Designing a minibinder against phosphoglycolate phosphatase

The target is a phosphoglycolate phosphatase from Alphaproteobacteria, an enzyme that removes the phosphate from 2-phosphoglycolate.

Target sequence: MTPRLAVFDVDGTLIDSRAIITACMDRAFEAAGLPPPGYERTRRIIGLSLGPGLNYLAPEADEALRAQLLDHYRTAFFDMRHDPAFQSPAYAGAEALLHELAEAGWVLGIATGKSRRGLDALLEQQAWADLFSVSLCADDGPGKPHPHMVLANMDATRIGPEATFVIGDSEHDMAMAVAAGTQGIGVTWGFGTAQELDNAGAAHVVYTMDDLSALFRHGLSAA

The starting binder is a helical protein of 64 residues: MEEFVKKFAKEQGYSEEEYELAKKIYKNLYNDQKKFLKSEEGINEAVAGDLLYIVKLALEDKNQ

Predicted complex (target, then binder):
């Protein structure tokens, strides 16, 4: 049996981080004396590395202002990470899905816009570190939509693009999957809309964790 | 730097406004990619992807 690779995004796919990311971005802008971008603008750059995302949110920012926004964002996140109103729980069914896939012989990987420190802390908190054979993050190379993180996942596991699937909630995930020659599975419960996922080249769009599980059991073919 | 953006904007059919935005953010995108990529060609290839997306988003914002 040919091994298959599932490369997962984290924020908005496995972990519901919408509240804290939006709040931290809004606070960062307010601290710099700027109007807060709000959820609808912030969600469009979730999945990108923060620096590149600021070229959308604050295109007029010079180097000093960009540094201020990054620092304010990190400070806000540090201050809020233990606030019950802004916790980032796993989506219902995500842990069960990861275990089901591992037991079925899938190799699991990560491609995330989180820093290495943030990702390692999350994996420890969730006790998921042993489930993932490989993880790529913002510190490891070019971020989404560049295919690097998916290519590195494939290289580390020696699984080719025809047997590799990228699961994510944003158009950046789908664009990354397409650029790597892999199939993107878009999930609708995170930051991106079904239309955005489809327009970015998703091979599949699913609406619930149960539907994602069914897709893995019955709906995917290696080429 | 300026040569790449001008050529890219022409190839994409960018309006004057889109071209000015691309020029404005190019250095930031280049410097971000330079952290990980060594060749000018590789850096600009990655920047092209970022430019297309960010310019698209800015146009969507304007139309809303």
């Amino acid at each position: 049996m040919t091994p298959r690779l599932a490369v997962f995004d984290v924020d908005g796919t496995l972990i519901d981080s919408r509240a804290i990311i939006t709040a931290c971005m809004d606070r960062a802008f307010e601290a710099a004396g700027l109007p807060p971008p709000g959820y609808e603008r912030t969600r469009r750059i979730i999945g990108l590395s923060l620096g590149p995302g600021l070229n959308y949110l604050a295109p007029e920012a010079d180097e000093a202002l960009r540094a201020q926004l990054l620092d304010h964002y990190r400070t806000a996140f540090f201050d809020m990470r233990h606030d019950p109103a802004f916790q980032s729980p796993a989506y219902a069914g995500a842990e069960a899905l990861l275990h089901e896939l591992a037991e079925a012989g899938w190799v699991l990987g990560i491609a995330t816009g989180k820093s290495r420190r943030g990702l390692d802390a999350l994996l420890e908190q969730q006790a998921w570190a042993d489930l993932f054979s490989v993880s790529l993050c913002a510190d490891d190379g070019p971020g989404k939509p560049h295919p690097h993180m998916v290519l590195a996942n494939m290289d580390a596991t020696r699984i080719g693009p025809e047997a590799t699937f990228v699961i994510g909630d944003s158009e950046h995930d789908m664009a990354m999957a397409v650029a790597a020659g892999t199939q993107g599975i878009g999930v609708t419960w995170g930051f991106g809309t079904a239309q955005e996922l489809d327009n970015a080249g998703a091979a599949h769009v699913v609406y619930t964790m149960d539907d994602l599980s069914a897709l893995f059991r019955h709906g995917l073919s290696a080429a | 730097m300026e040569e790449f953006v001008k050529k890219f904007a022409k190839e994409q059919g960018y309006s004057e406004e889109e071209y000015e935005l691309a020029k404005k953010i190019y250095k930031n995108l280049y410097n971000d990619q330079k952290k990980f990529l060594k060749s000018e060609e590789g850096i600009n290839e990655a920047v092209a992807g970022d430019l297309l997306y960010i310019v698209k988003l800015a146009l969507e914002d304007k139309n809303q």

The site on the target spans helices and loops. It offers nonpolar surface at L48, P52, Y56, P142 and P145, along with polar and charged groups at R41, R44, N55, E60, R66, E171 and H172. All structures and binding effects described here come from computer prediction, not from experiment. Each candidate is made from the best design so far, called the template, and is compared with it. Changes always refer to binder residues.

1. The candidate carrying K24R, I54V and K56L is predicted to bind far more weakly than the starting design, which remains the template. In the template, K24 on helix 2 forms a salt bridge with target E60. On helix 3, I54 rests against target N55 and Y56, while K56 pairs with target E171 but lies near the like charge of target R44. Valine shortens a packing side chain and leucine cannot form a salt bridge. Either could matter, but the candidate has no reliable modelled position to inspect.

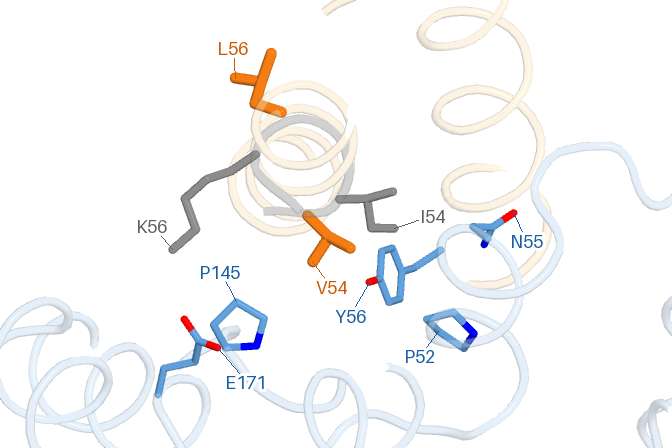
I54V and K56L laid onto the template's pose, with old side chains in gray, new ones in orange and target residues, including N55, Y56 and E171, in blue. Dashes in these pictures mark polar contacts in a single prediction; the text counts only contacts that most of the models share.

2. With F8L, Y53I and L57Y, computed binding goes up sharply, and this candidate becomes the template. Before, Y53 hydrogen-bonds to target E171 and the backbone of target R44, while L57 lies against target R44 and Y56. Now Y57, one turn along helix 3, does both jobs and also hydrogen-bonds to target H172. I53 settles against target P145 and H172. Position 8, on helix 1, makes no lasting target contact in either form. Tyrosine plausibly suits position 57 because its ring packs while its hydroxyl reaches polar partners, although no change is tested alone.

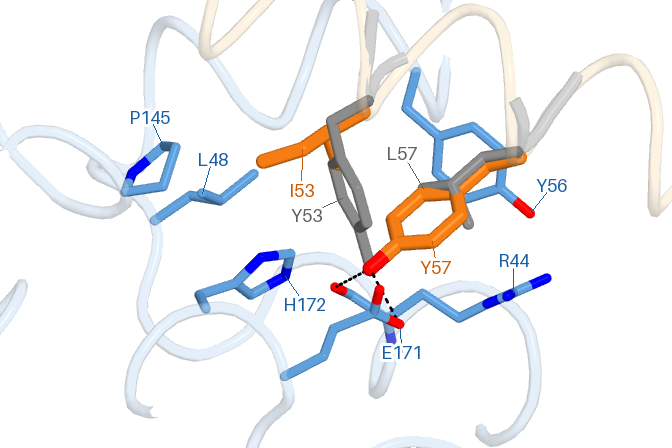
L57Y and Y53I among target R44, L48, Y56, P145, E171 and H172.

3. The combination of N28W, L29D and Y57N is strongly disfavored by the calculation. On the template's helix 2, N28 hydrogen-bonds to target N55 and L29 touches target P52. The model cannot place the candidate with confidence, so the explanation is inferred: tryptophan may crowd a polar contact, aspartate brings charge to a nonpolar one, and asparagine is probably too short to reach the partners of Y57.

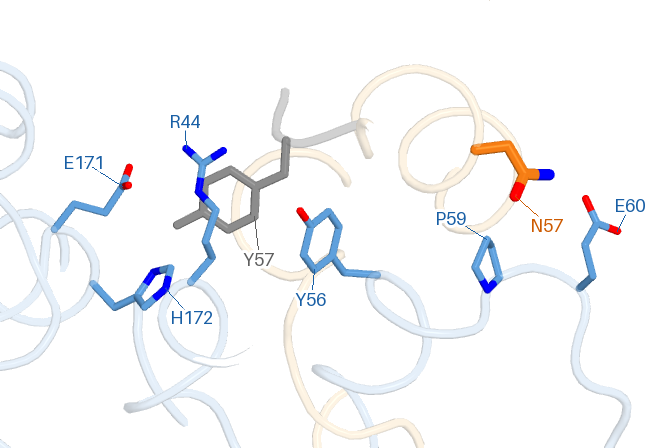
Y57N overlaid on the template's pose, near target R44, Y56, E171 and H172.

4. D50Q, on its own, greatly reduces predicted binding. The template's D50, on helix 3, only grazes target P52, K144 and P145, and with glutamine no dependable complex emerges. The change removes a negative charge and lengthens the side chain, but such faint contacts do not explain so large a loss.

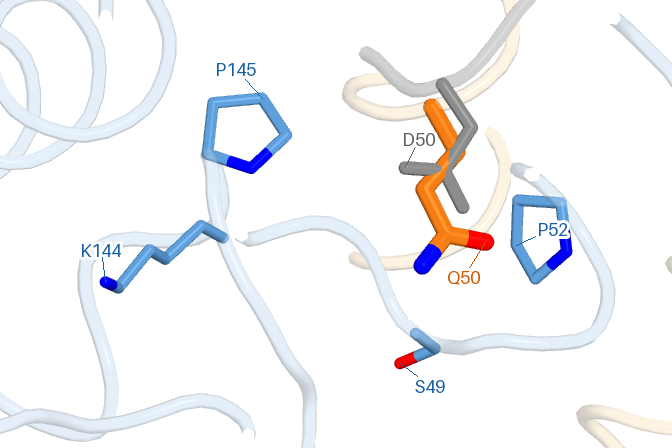
D50Q beside target S49, P52, K144 and P145.

5. L29I, D32L and K56L together are predicted to bind much worse. In the template, L29 and D32 both lean on target P52, and K56 forms its salt bridge with target E171. As in candidate 1, K56L removes that charge pair and the binder's position becomes uncertain. This suggests that the lysine is useful, though both candidates carry other changes that could be responsible.

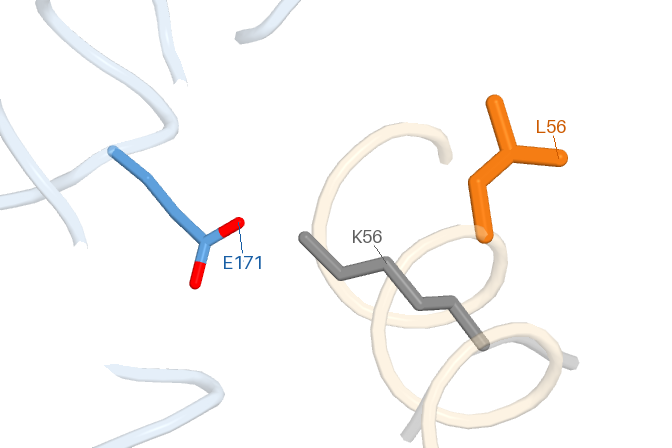
K56L set onto the template's pose, opposite target E171.

6. After N28E, Y57W and E60W, computed binding goes down steeply. The template uses N28 to hydrogen-bond with target N55, Y57 to bond with target R44, E171 and H172, and its own E60 to pair with target R44. No clear arrangement is predicted for the candidate. Tryptophan keeps position 57 aromatic but is bulkier and lacks the hydroxyl, and at position 60 it offers the arginine no opposite charge.

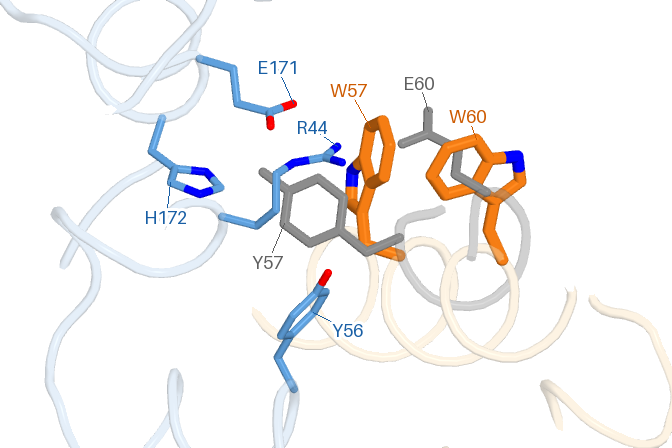
Y57W and E60W with target R44, Y56, E171 and H172.

7. For Q33K, Y57Q and D61E, predicted binding is greatly reduced. The template's Q33 only brushes target P142, whereas D61 forms salt bridges with target R41 and R44 and a hydrogen bond with target Y56. Glutamate preserves the charge but carries it farther from the backbone, and glutamine at 57 gives up the ring. Both may disturb the fit of helix 3, though the modelled complex is too uncertain to show it.

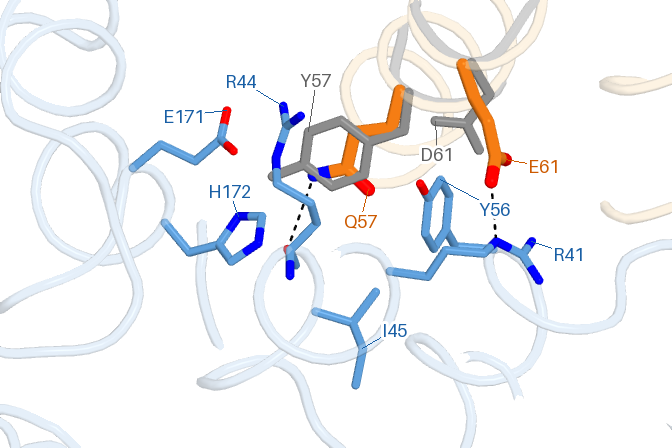
Y57Q and D61E near target R41, R44, Y56, E171 and H172.

8. The candidate with I25R, L29M and Y57W is predicted to bind far more weakly. In the template, I25 lies against target N55 and L29 against target P52. Both give way to longer, more flexible side chains, one of them charged, and the binder finds no well-defined position. Tryptophan again removes the hydroxyl at 57, but its effect cannot be separated from those on helix 2.

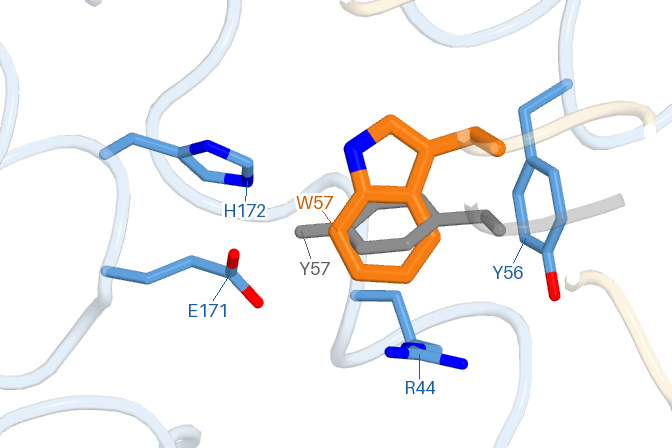
Y57W superimposed on the template's pose, with target R44, Y56, E171 and H172.

9. D32E leaves predicted binding essentially unchanged, and the template stays. Aspartate at this helix 2 position touches target P52. The longer glutamate also reaches target G51, and binder L29 picks up a contact with target N55. Additional contacts evidently do not always add up to a predicted gain.

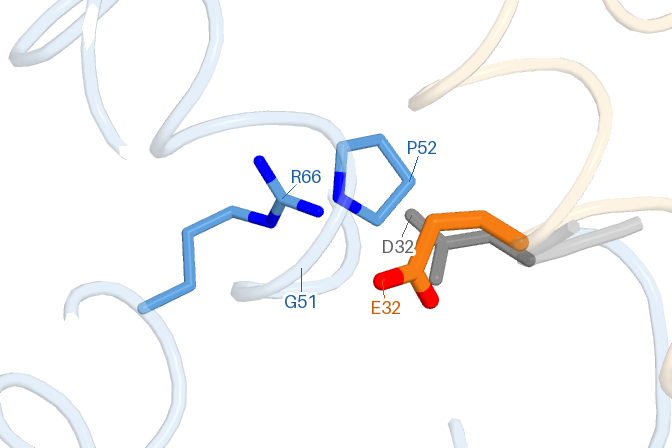
D32E next to target G51, P52 and R66.

10. With D32W, the binder is predicted to bind more tightly, and the change is carried into the template. Where aspartate meets only target P52, tryptophan spreads across target S49, G51 and P52, and binder N28 gains packing against target N55. Glycine leaves its backbone accessible and proline presents a nonpolar ring, so a broad, flat indole probably covers this patch better than either acidic side chain.

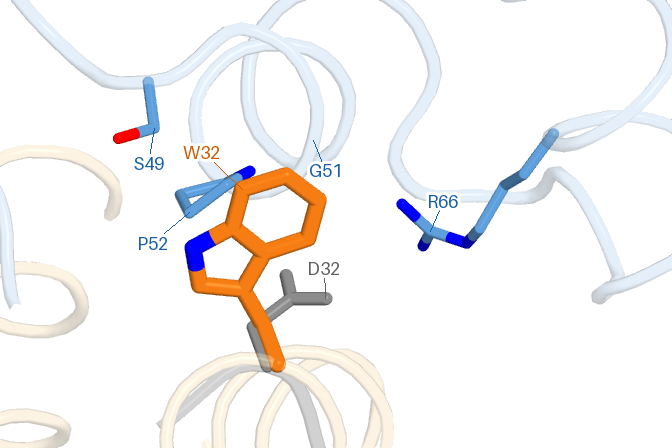
D32W next to target S49, G51, P52 and R66.

11. I25N, W32S and A58W send computed binding far down. The template's I25 contacts target N55, W32 covers target S49, G51 and P52, and A58 on helix 3 just reaches target Y56. Serine is too small to replace the indole, asparagine makes position 25 polar, and tryptophan may not fit at 58. These remain inferences, since the candidate cannot be placed reliably.

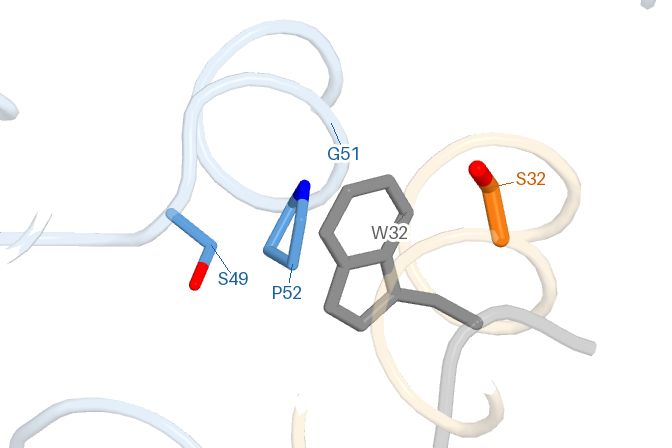
W32S laid onto the template's pose, by target S49, G51 and P52.

12. A candidate combining D50Y, I54L and Y57M is predicted to bind worse. Whereas D50 touches only target P52, Y50 also meets target L48 and P145 and hydrogen-bonds to the backbone of target K144. However, L54 only skims target N55 and Y56, where isoleucine packs. M57 still lies against target R44 and Y56 but loses all of the tyrosine's hydrogen bonds. The losses at 54 and 57 seem to outweigh anything gained at 50.

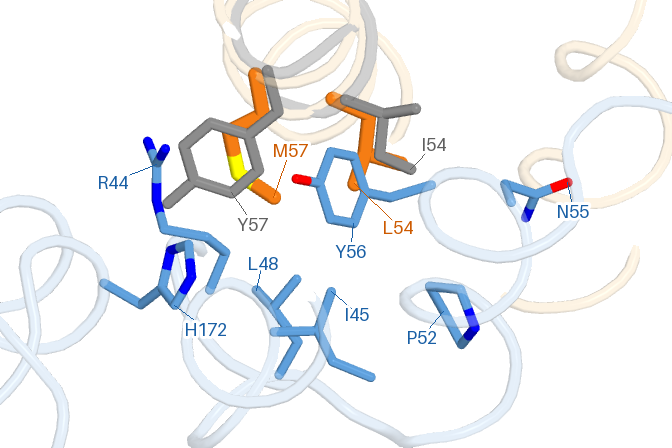
Y57M and I54L among target R44, L48, P52, N55, Y56 and H172.

13. L37N, I53A and E60L are, as a set, heavily disfavored by the calculation. In the template, the loop residue L37 touches target P142, I53 nestles among target L48, P145 and H172, and binder E60 pairs with target R44. The candidate's placement is unresolved. It plausibly gives up both nonpolar packing and a salt bridge, and the share of each is unknown.

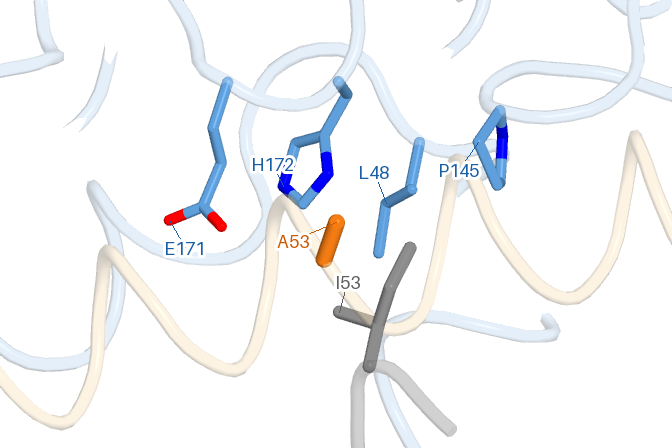
I53A overlaid on the template's pose, with target L48, P145, E171 and H172.

14. D61V alone makes computed binding drop sharply. Near the end of helix 3, the template's D61 forms a salt bridge with target R41 and both hydrogen-bonds to and rests against target Y56. Valine can make neither polar interaction, and no convincing complex is predicted. Because the change is isolated, it gives direct evidence that the model prefers aspartate here, most likely for its carboxylate.

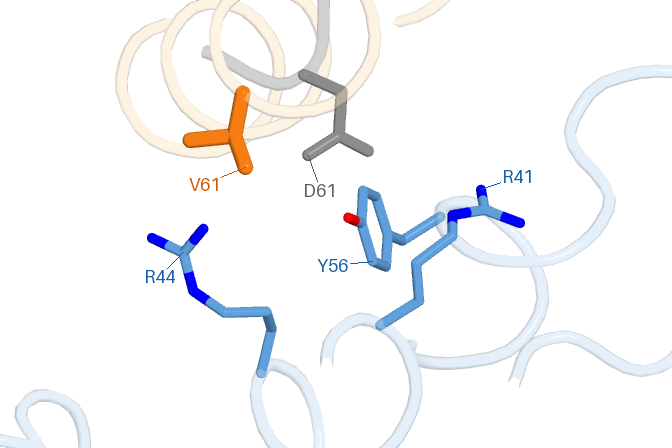
D61V set onto the template's pose, facing target R41, R44 and Y56.

15. With L29Q, W32M and I54L, predicted binding is much reduced. Q29 keeps the leucine's contacts with target P52 and N55 and adds a hydrogen bond to the latter. M32 still touches target G51 and P52 but loses S49, and L54 keeps target Y56 but loses N55. Elsewhere, binder N28 gains a hydrogen bond to target R66 while losing its packing against target N55, and binder K24 stops packing against target E60. The new hydrogen bonds apparently do not repay the lost packing.

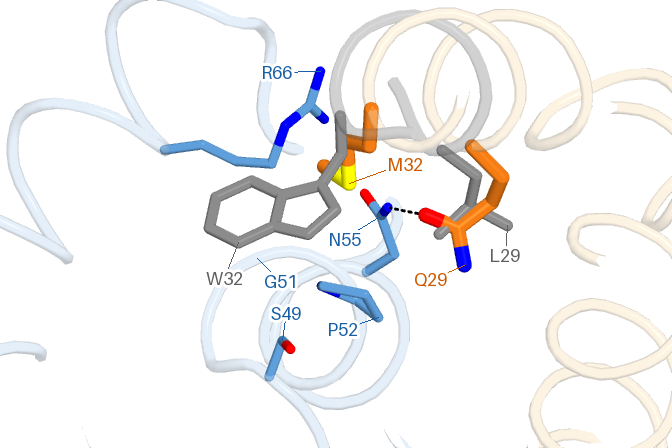
W32M and L29Q with target S49, G51, P52, N55 and R66.

16. The single change A58L gives a candidate predicted to bind far worse. The template's alanine makes only glancing contact with target Y56, and with leucine the model settles on no trustworthy arrangement. A light contact need not mean spare room: a larger side chain may collide with the target or disturb the binder's own helices. That reading also fits A58W in candidate 11.

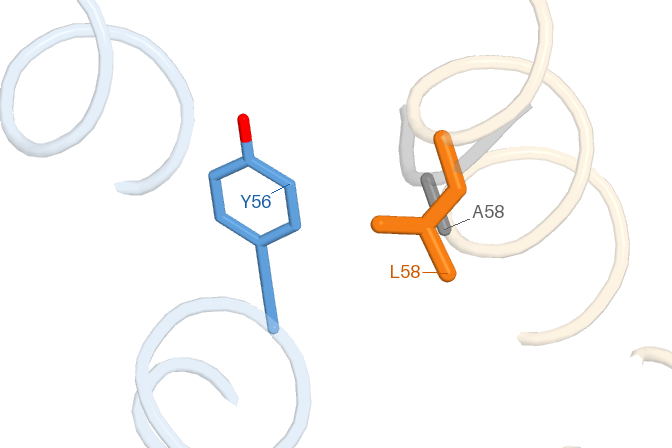
A58L superimposed on the template's pose, beside target Y56.

17. For D50N, Y57Q and A58S, computed binding goes down by a wide margin. In the template, D50 touches target P52, A58 lies close to target Y56, and Y57 links target R44, Y56, E171 and H172. The candidate's own contacts cannot be read with confidence. Losing the tyrosine is a likely cause, but candidate 4 shows that an amide at position 50 can be costly by itself.

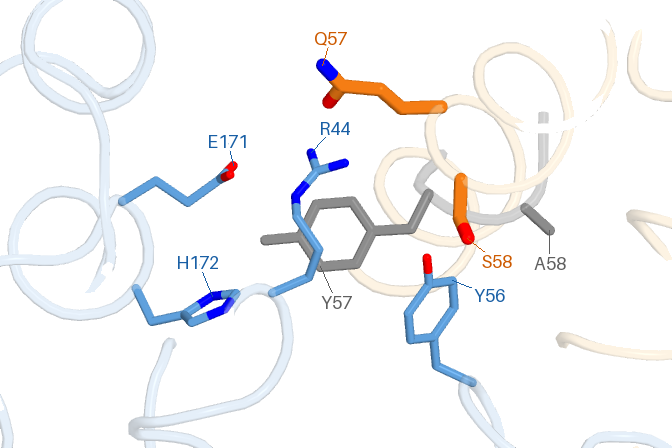
Y57Q and A58S laid onto the template's pose, near target R44, Y56, E171 and H172.

18. The candidate bearing Q33F, Y57Q and D61V is predicted to bind much more weakly. The template's Q33 scarcely meets target P142, while Y57 and D61 both contact target Y56 and make polar bonds around it. The prediction leaves the new binding geometry in doubt. D61V alone already causes a large loss, so this result says little about phenylalanine at 33.

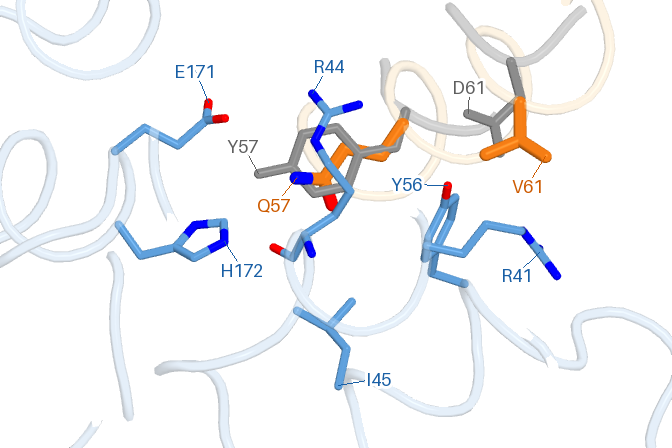
Y57Q and D61V overlaid on the template's pose, with target R41, R44, Y56, E171 and H172.

The best design overall is candidate 10, which carries F8L, D32W, Y53I and L57Y. It is predicted to bind far better than the start, and its interface is modelled with confidence.

Final sequence: MEEFVKKLAKEQGYSEEEYELAKKIYKNLYNWQKKFLKSEEGINEAVAGDLLIIVKYALEDKNQ

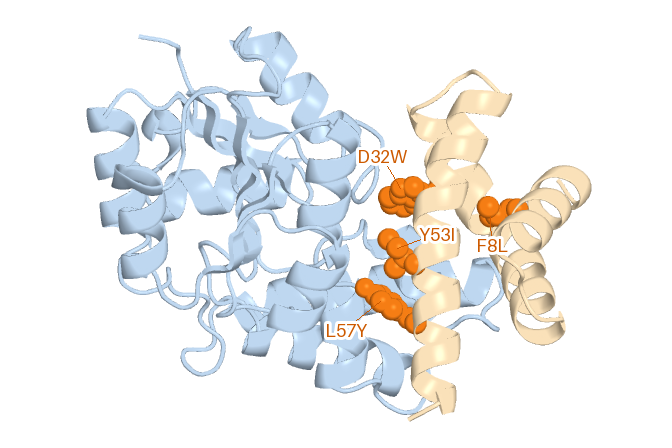
The whole final complex, with the target in pale blue, the binder in pale orange and the side chains that differ from the start as orange spheres.

The predictions favor a binder that meets this target with helices 2 and 3. On helix 3, they favor tyrosine at 57, packing against target R44 and Y56 and hydrogen-bonding to target E171, H172 and the R44 backbone, with isoleucines at 53 and 54 packing nearby. Complementary charges surround this group: binder D61 with target R41, binder E60 with target R44, and binder K56 with target E171. Of these pairs, only the first is probed by a lone change.

On helix 2, the predictions favor a broad aromatic side chain at 32, lying over target S49, G51 and P52. In the final model, binder I25, N28 and L29 gather around target N55, binder K24 pairs with target E60, and the nonpolar binder residues F36 and L37 cover target P142.

The clearest changes to avoid, each disfavored alone, are glutamine for the aspartate at 50, leucine for the small alanine at 58, and valine for the aspartate at 61. Every candidate that replaces Y57, W32, I54 or K56 is also predicted to bind worse, although those changes always come with others.